Minibinder variants against the putative mono-oxygenase ydhR

The site on the bacterial putative mono-oxygenase ydhR posed a problem of mixed chemistry. Its helices and an adjoining loop presented aromatic and small aliphatic side chains among amides, hydroxyls and charges of both signs, all to be accommodated by one 84-residue helical binder. All structures and outcomes here were computed, and they reflect the predicted quality of the interface without any experimental support.

Target sequence: MLHFPMQHGHAQPYSFFLLLQKGHSMLVSIVTFSLTQPWSVAQAQAVFESTAPKYLHRPGLLRKHYYIAEDGRRAGGIYFWQSRADADACYTDEWRATVTEKYGAAPEIFFAHTPVTVDNIQGAIEQAE

Starting binder sequence: SNDQDTSPSDFDALDQAEDAFLAVIHSPDGILAAAGDGAARERHRARILRALATLQDLFDNSTKPAVRRSIQPMMDVLNEELAQ

Here is the predicted structure of the unmutated complex.
Amino acid sequence: MLHFPMQHGHAQPYSFFLLLQKGHSMLVSIVTFSLTQPWSVAQAQAVFESTAPKYLHRPGLLRKHYYIAEDGRRAGGIYFWQSRADADACYTDEWRATVTEKYGAAPEIFFAHTPVTVDNIQGAIEQAE
Amino acid sequence: SNDQDTSPSDFDALDQAEDAFLAVIHSPDGILAAAGDGAARERHRARILRALATLQDLFDNSTKPAVRRSIQPMMDVLNEELAQ
């Protein structure tokens, strides 16, 4: 005797996790600043918290993690984007000038696709198609 | 609501706070003071005090709790460093 159908009674809102579950290929960018002085974690956190509202609700930005290296000499952000076009719309000449002034170094930006994702929070392996 | 969202004028205040804070952090005087340079220690303390005055003014003039919450950690870091 088997219970086959399980109801799924709710429309899912658009979300980061829903995109991952549907096999979307996100673009990752890693922005790095080679700092002129080492920063402590507390100094980095204070700056990151003050800048974070500028990225809230940014079009096409699915998730951002700020980071500070363990030796304090590199800082930056790890961004997950819906598309390269969304990332390019963020990384304008104006943005580059602003962040260069604030961090004392020009940003270095690495781009990569994420064709396969293992998500142990959701318990899923997701593949781009 | 306006009280919960950060507006363009709030970004200007946060930019000014960041500039004041980073003026301390970008200076080599903190590292030199930690290495025992007494003149650097005095310059570093003076720089911290100027930054704290700016941050306190921005904090006091802000009408939004979210902006104050963003500025407070900067002041906390500098006060901790001043106490060393």
């Amino acid at each position: 005797m088997l219970h086959f159908p399980m109801q799924h009674g709710h429309a899912q809102p658009y979300s980061f996790f829903l995109l991952l579950q549907k096999g979307h290929s996100m673009l990752v960018s890693i922005v790095t600043f080679s700092l002129t002085q080492p920063w402590s974690v507390a100094q980095a956190q204070a700056v990151f918290e003050s800048t974070a509202p500028k990225y809230l609700h940014r079009p096409g930005l699915l998730r951002k993690h700020y980071y500070i290296a363990e030796d304090g000499r590199r800082a930056g952000g790890i961004y997950f984007w819906q598309s390269r076009a969304d990332a390019d719309a963020c990384y304008t000449d104006e943005w580059r000038a602003t962040v260069t002034e604030k961090y004392g170094a020009a940003p270095e930006i690495f781009f990569a696709h994420t064709p396969v994702t293992v998500d142990n929070i959701q318990g899923a392996i997701e593949q781009a198609e | 609501s306006n009280d919960q969202d950060t507006s363009p004028s709030d970004f200007d205040a946060l930019d000014q706070a960041e500039d004041a804070f980073l003026a301390v952090i970008h200076s080599p005087d903190g590292i030199l003071a930690a290495a025992g340079d007494g003149a650097a220690r005095e310059r570093h303390r003076a720089r911290i005090l100027r930054a704290l005055a700016t941050l306190q003014d921005l904090f006091d003039n802000s009408t939004k709790p979210a902006v104050r919450r963003s500025i407070q950690p900067m002041m906390d870091v500098l006060n901790e460093e001043l106490a060393q």

The starting binder met the target mainly through helix 1, with further contacts from helices 2 and 4. Each mutant was made from the current lead, initially the starting design, and compared with it. Every replacement was in the binder.

The replacement p.Leu22Met altered a helix 1 leucine that rested against the target's Trp39 and Lys102. The mutant came out behind in the prediction and could not be placed reliably on the target. Methionine kept the position nonpolar, so the leucine's branched, less flexible shape may have been what mattered.

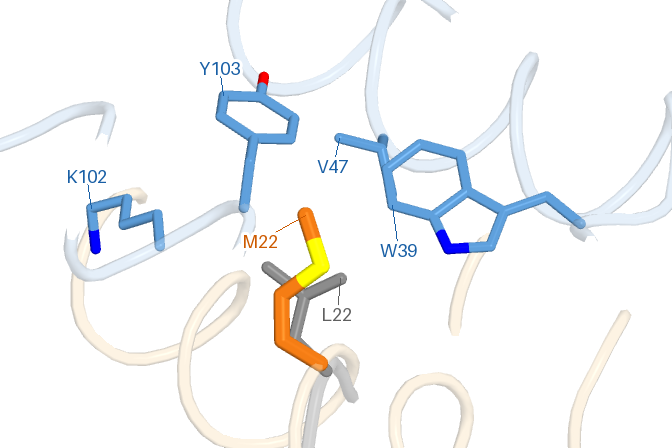
Close-up of p.Leu22Met, with the old side chain in gray, the new one in orange and the target's Trp39, Val47, Lys102 and Tyr103 in blue. The close-ups each come from a single predicted structure, whose polar contacts are dashed; some don't hold up in repeat predictions, and the text doesn't count them.

One helical turn along, p.Ile25Thr changed a residue that lay against the target's Trp39 and Gln43. The modelled interaction got much weaker, and no dependable binding geometry emerged. Threonine is branched like isoleucine but smaller and more polar, and it probably covered the tryptophan less well.

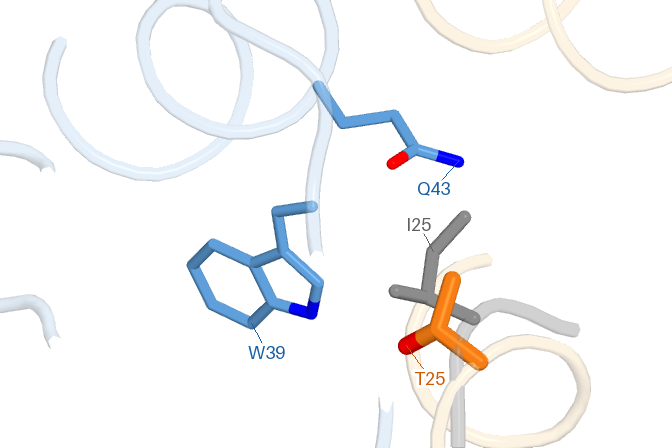
The p.Ile25Thr replacement beside the target's Trp39 and Gln43.

In helix 2, p.Ile31Tyr replaced an isoleucine that touched Gln37 and Pro38 in the target's loop. The prediction was essentially unchanged, and the current lead was retained. The tyrosine kept only the Pro38 contact, while the binder's Glu81 gained a hydrogen bond to the target's Gln43. There seemed to be room for a ring here, but no net benefit.

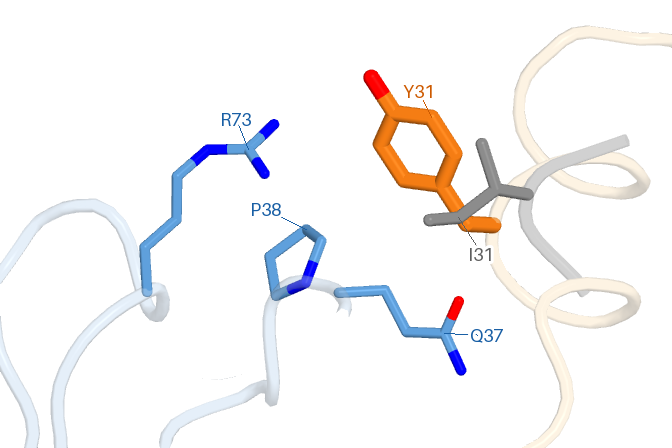
The p.Ile31Tyr replacement with the target's Gln37, Pro38 and Arg73.

Val77, on binder helix 4, sat against the target's Ala42 before the replacement p.Val77Asp. The predicted effect was strongly negative. No trustworthy arrangement of the complex was obtained, but a carboxylate facing an alanine methyl group would plausibly have lost water without gaining a polar partner.

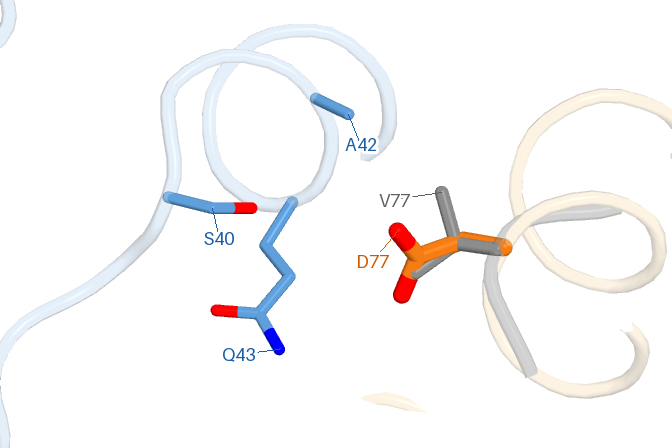
The p.Val77Asp mutant laid onto the earlier design's pose, with the target's Ser40, Ala42 and Gln43.

On the same helix, p.Met74Ile changed a methionine that only grazed the target's Ala46 and Ser50. This mutant came out behind, with its position on the target uncertain. Such light contacts did not explain the loss, although a side chain branching close to the backbone might have disturbed the binder's own packing.

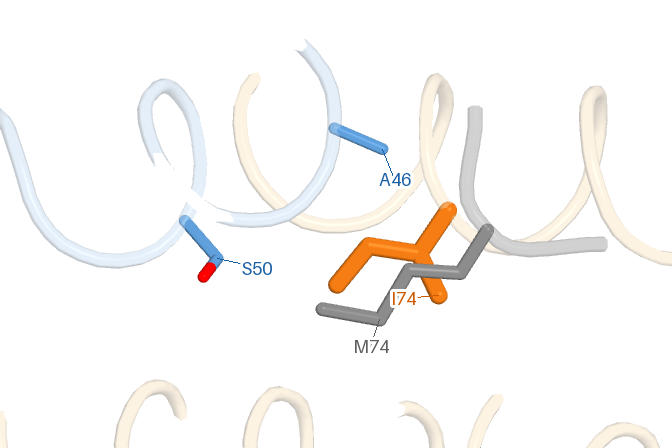
The p.Met74Ile replacement near the target's Ala46 and Ser50.

The replacement p.Asp15Ser put a small hydroxyl side chain on helix 1, where aspartate formed a salt bridge with the target's Lys54. The modelled interaction got weaker, and the serine's contacts could not be assigned with confidence. Loss of the negative charge opposite the lysine was the simplest interpretation.

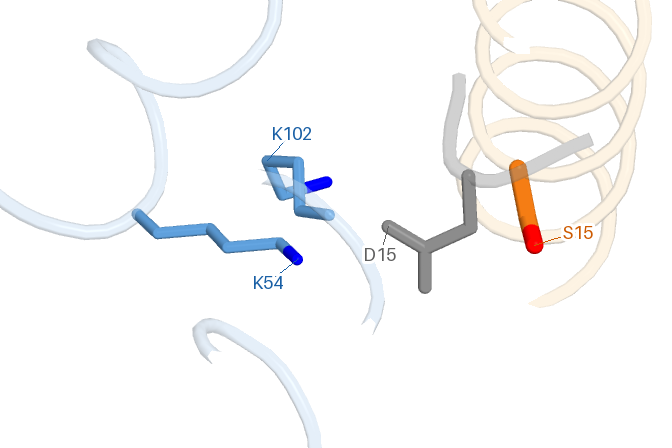
The p.Asp15Ser replacement with the target's Lys54 and Lys102.

With p.Asp15Thr, the same partner of the target's Lys54 became threonine. The predicted effect was negative, and again the complex was poorly defined. That both neutral hydroxyl residues fell behind suggested that polarity alone could not stand in for the aspartate's charge.

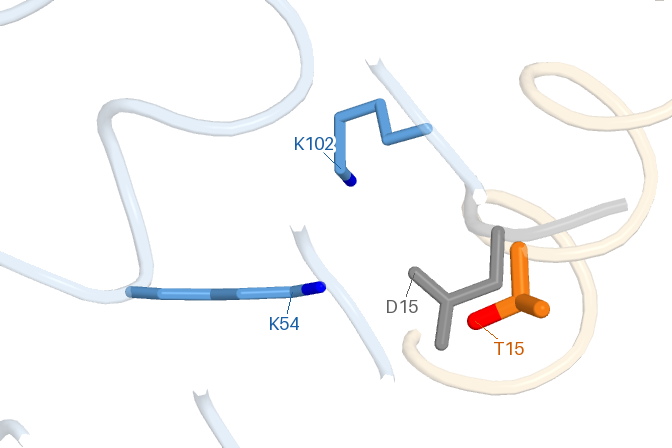
The p.Asp15Thr replacement with the target's Lys54 and Lys102.

In helix 4, p.Pro73Arg replaced a proline that leaned on the target's Ala46. The mutant came out far ahead in the prediction and became the current lead. The arginine kept the Ala46 contact and formed a salt bridge with the target's Glu49. Elsewhere, the binder's Leu14 met the target's Ser50, and the binder's Glu81 hydrogen-bonded to the target's Gln43. The new charge pair probably helped, as might the removal of a proline from a helix, but this replacement could not separate the two effects.

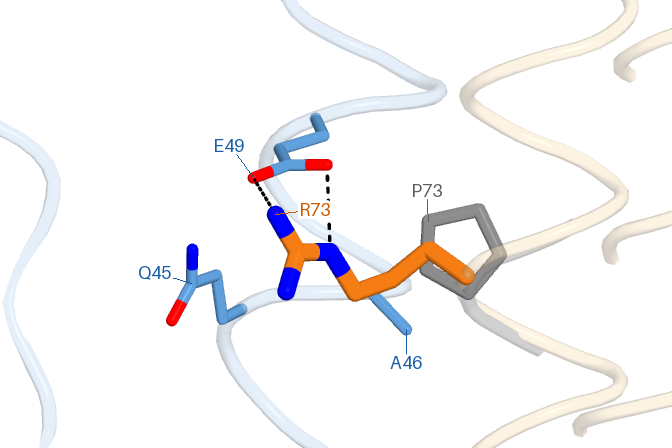
The p.Pro73Arg replacement with the target's Gln45, Ala46 and Glu49.

On that background, p.Ser70Lys lengthened a helix 4 residue that touched the target's Ser50. The modelled interaction became much weaker. The lysine reached the target's Glu49, Ser50 and Pro53, but the binder's Leu14 lost its contact with Ser50, and the binder's Asp19 came close to the like-charged Glu101 of the target. The longer side chain may have shifted the binder into a poorer overall fit.

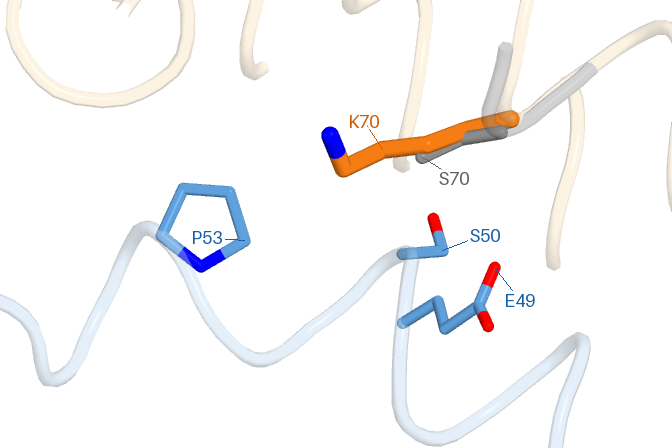
The p.Ser70Lys replacement with the target's Glu49, Ser50 and Pro53.

The replacement p.Glu18Phe concerned a helix 1 glutamate that lay against the target's Ser50 and Lys102, making a hydrogen bond to the first and a salt bridge to the second. The mutant came out behind in the prediction. Its ring settled among the target's Val47, Thr51, Lys102 and Tyr103, and the binder's Leu22 lost touch with Lys102. This packing, even with new contacts from the binder's Leu14 and Arg73, apparently did not repay the lost polar bonds.

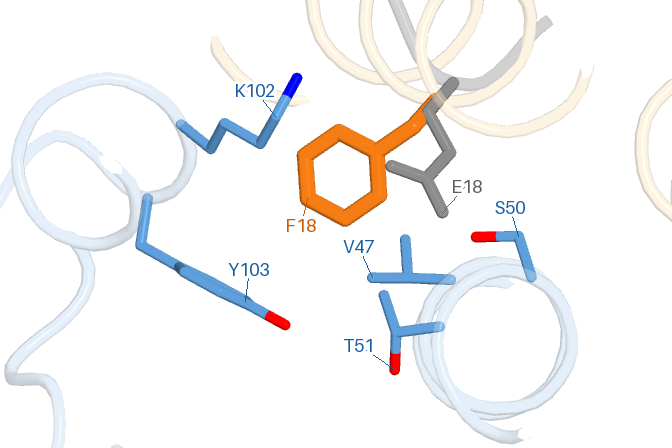
The p.Glu18Phe replacement among the target's Val47, Ser50, Thr51, Lys102 and Tyr103.

In helix 2, p.Pro28Ser exchanged a proline that just brushed the target's Gln37. The mutant came out about level and was not carried forward. Serine made the same faint contact, and the binder's Arg73 gained packing against the target's Glu49. Position 28 seemed too peripheral for this exchange to matter.

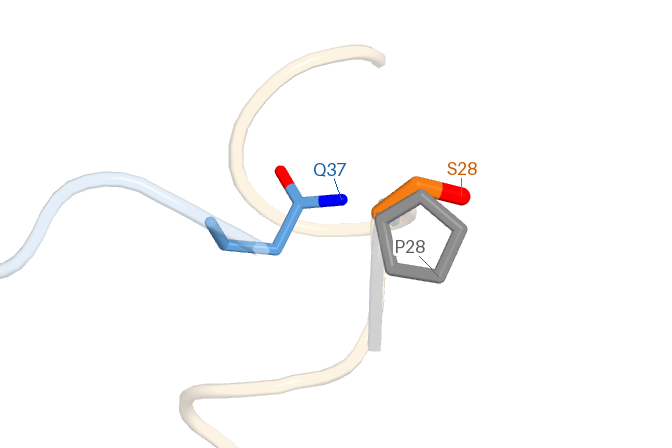
The p.Pro28Ser replacement near the target's Gln37.

Phe21 of binder helix 1 lay across the target's Gln43, Ala46 and Val47, and p.Phe21His gave it a different ring. The predicted effect was large and negative, leaving no credible placement of the binder. Histidine, being smaller and more polar, was probably a poor cover for this largely nonpolar patch.

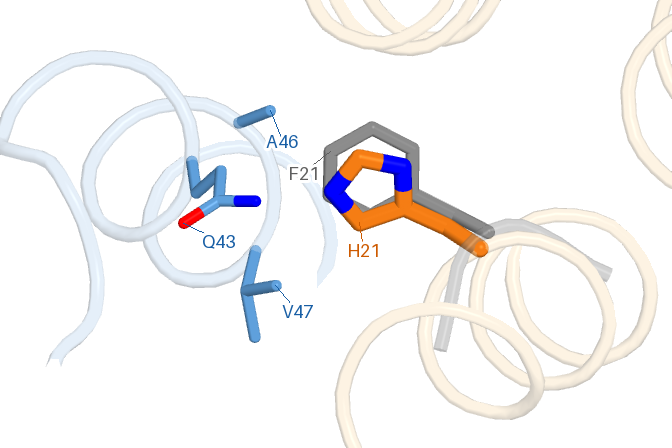
The p.Phe21His replacement facing the target's Gln43, Ala46 and Val47.

The replacement p.Phe21Trp put an indole where phenylalanine met those same target residues. This mutant came out far behind, also without a reliable model of the complex. The larger ring may not have fitted between the helices. Together with the histidine result, this suggested that the position depended on phenylalanine's size and shape, with aromatic character alone being insufficient.

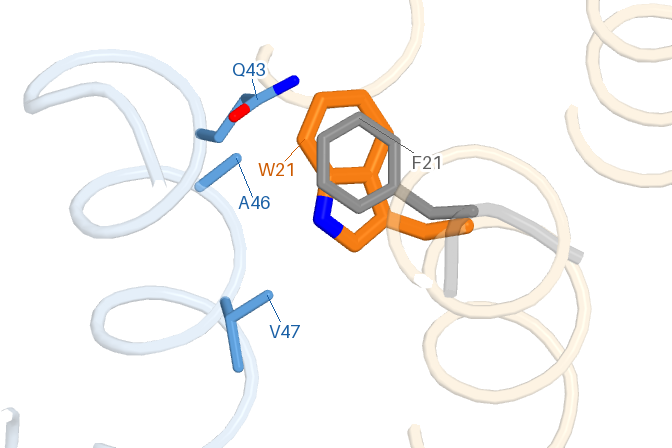
The p.Phe21Trp replacement facing the target's Gln43, Ala46 and Val47.

Back in helix 2, p.Ile31Gln changed an isoleucine that in the current lead touched only the target's Pro38. The modelled interaction got stronger, and Gln31 joined Arg73 in the current lead. Glutamine still rested on Pro38, while the binder's Arg73 added packing against the target's Glu49. The contacts did not explain the gain well, since that packing had also appeared in the neutral p.Pro28Ser mutant. A flexible amide may have suited a partly exposed position better than isoleucine or tyrosine.

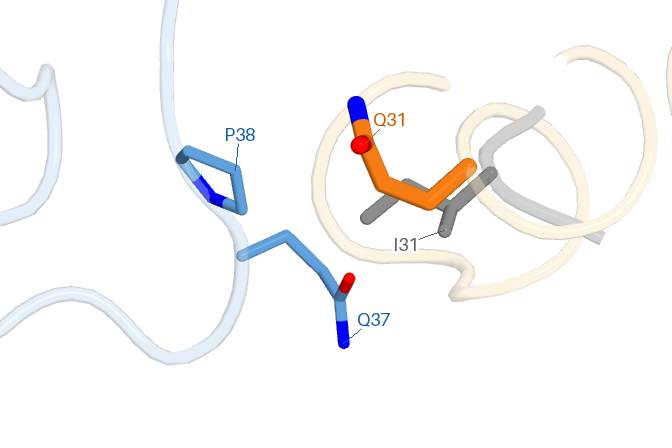
The p.Ile31Gln replacement beside the target's Gln37 and Pro38.

With p.Ile25Lys, a long, charged side chain replaced the isoleucine lying against the target's Trp39 and Gln43. The mutant came out far behind in the prediction. Lysine kept those contacts and made hydrogen bonds with the target's Gln37, Gln43 and the backbone of Pro38. However, the binder's Asp19 lost a salt bridge to the target's Lys102, and the binder's Leu22 and His26 both left the target's Tyr103. As with threonine, a polar group seemed ill suited here, and accommodating it may have drawn helix 1 away from its other partners.

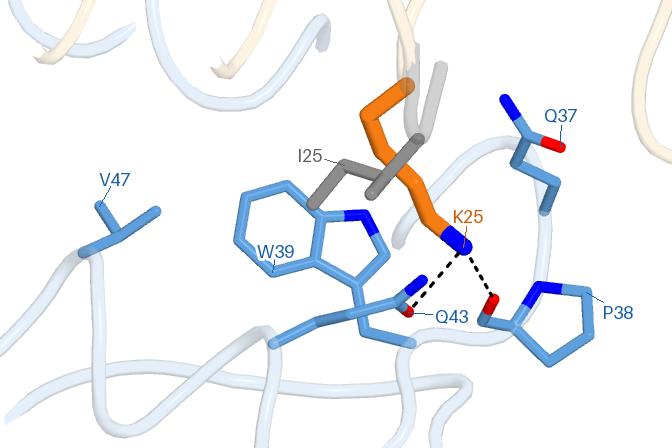
The p.Ile25Lys replacement with the target's Gln37, Pro38, Trp39, Gln43 and Val47.

At the binder's amino terminus, p.Ser1Asn changed a loop residue that had no persistent contact with the target. The predicted effect was neutral, and serine was kept. Asparagine found no steady partner either, as might be expected away from the interface.

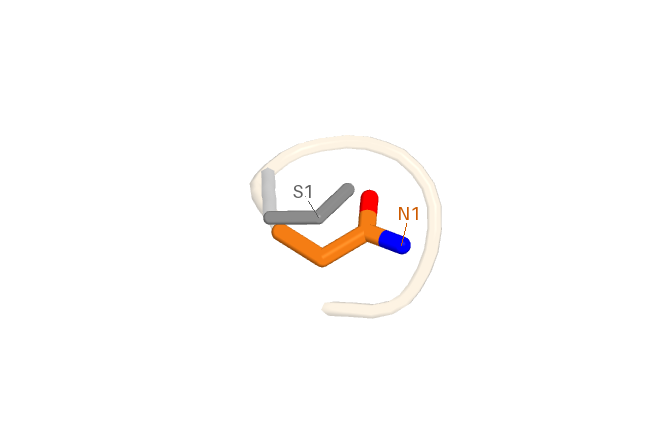
The p.Ser1Asn replacement, with no target residue close enough to be drawn.

The replacement p.Leu22Ala shortened a leucine that by then touched the target's Trp39, Lys102 and Tyr103. The modelled interaction got far weaker. Alanine scarcely reached Lys102 and missed both rings. The binder's Ser70 gained contact with the target's Ser50, but the binder's Asp19 approached the target's acidic Glu101. Taken with the methionine result, this pointed to a need for both the bulk and the shape of leucine.

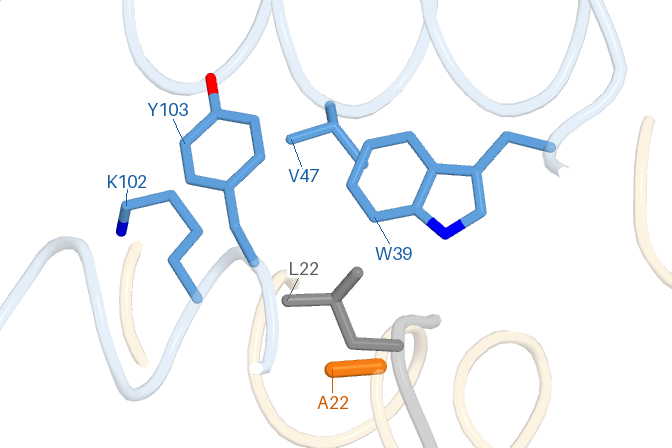
The p.Leu22Ala replacement with the target's Trp39, Val47, Lys102 and Tyr103.

In helix 1, p.Asp19Pro replaced the aspartate that formed a salt bridge with the target's Lys102. The predicted effect was negative. Proline made no lasting target contact, the binder's Leu22 parted from the target's Tyr103, and the binder's Met74 from the target's Ala46. Both the missing charge and proline's tendency to distort a helix could have contributed.

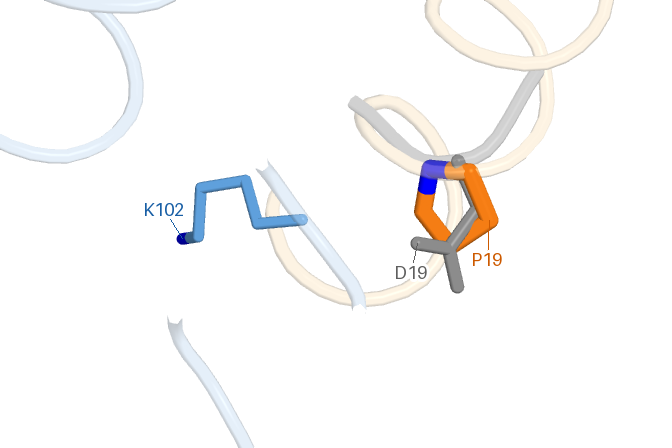
The p.Asp19Pro replacement near the target's Lys102.

The replacement p.His26Gln changed a helix 1 histidine that hydrogen-bonded to the backbone of the target's Lys102 and lay against the neighbouring Tyr103. The mutant came out ahead in the prediction and became the current lead. Glutamine preserved the backbone hydrogen bond and rested against the target's Trp39 instead of Tyr103. Its flexibility may have let it make that bond while fitting more comfortably beside the tryptophan.

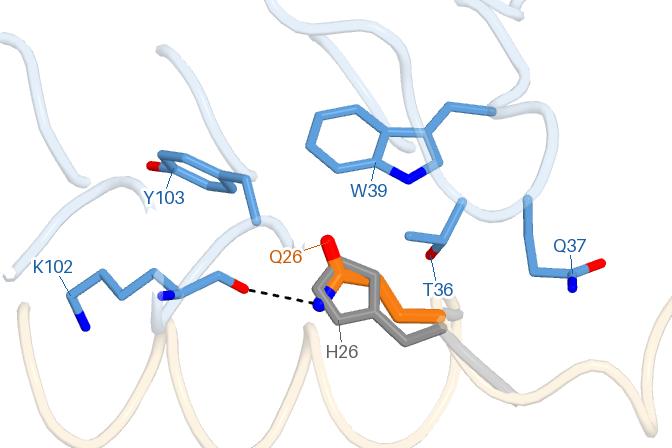
The p.His26Gln replacement with the target's Thr36, Gln37, Trp39, Lys102 and Tyr103.

The best design overall carried p.Pro73Arg, p.Ile31Gln and p.His26Gln. It came out far ahead of the starting design in the prediction, and its interface was modelled with confidence.

Final binder sequence: SNDQDTSPSDFDALDQAEDAFLAVIQSPDGQLAAAGDGAARERHRARILRALATLQDLFDNSTKPAVRRSIQRMMDVLNEELAQ

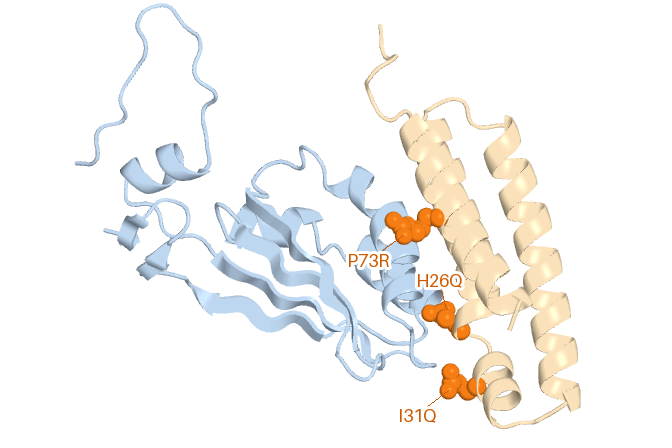
The whole final complex, with the target in pale blue, the binder in pale orange and the side chains that differ from the start as orange spheres.

The predictions favored a binder with a closely fitted nonpolar centre. The binder's Phe21 covered the target's Gln43, Ala46 and Val47, its Leu22 and Ile25 lay against the target's Trp39, and its Val77 met the target's Ala42 and Gln43. Every alternative tried at these positions weakened the modelled interaction, as did isoleucine in place of the binder's Met74. The binder's Phe11 and Leu14 rested on the target's Pro53, although neither was varied.

Around that centre, the predictions favored complementary charges and flexible amides. The binder's Asp15 paired with the target's Lys54, its Glu18 and Asp19 with the target's Lys102, and its Arg73 with the target's Glu49, while glutamine was preferred at binder positions 26 and 31. The binder changes to avoid were polar or differently shaped side chains in the nonpolar centre, loss of the acids facing the target's lysines, and lysine at position 70. Additional local contacts were not enough to strengthen the modelled interaction when they came at the expense of those established along helix 1.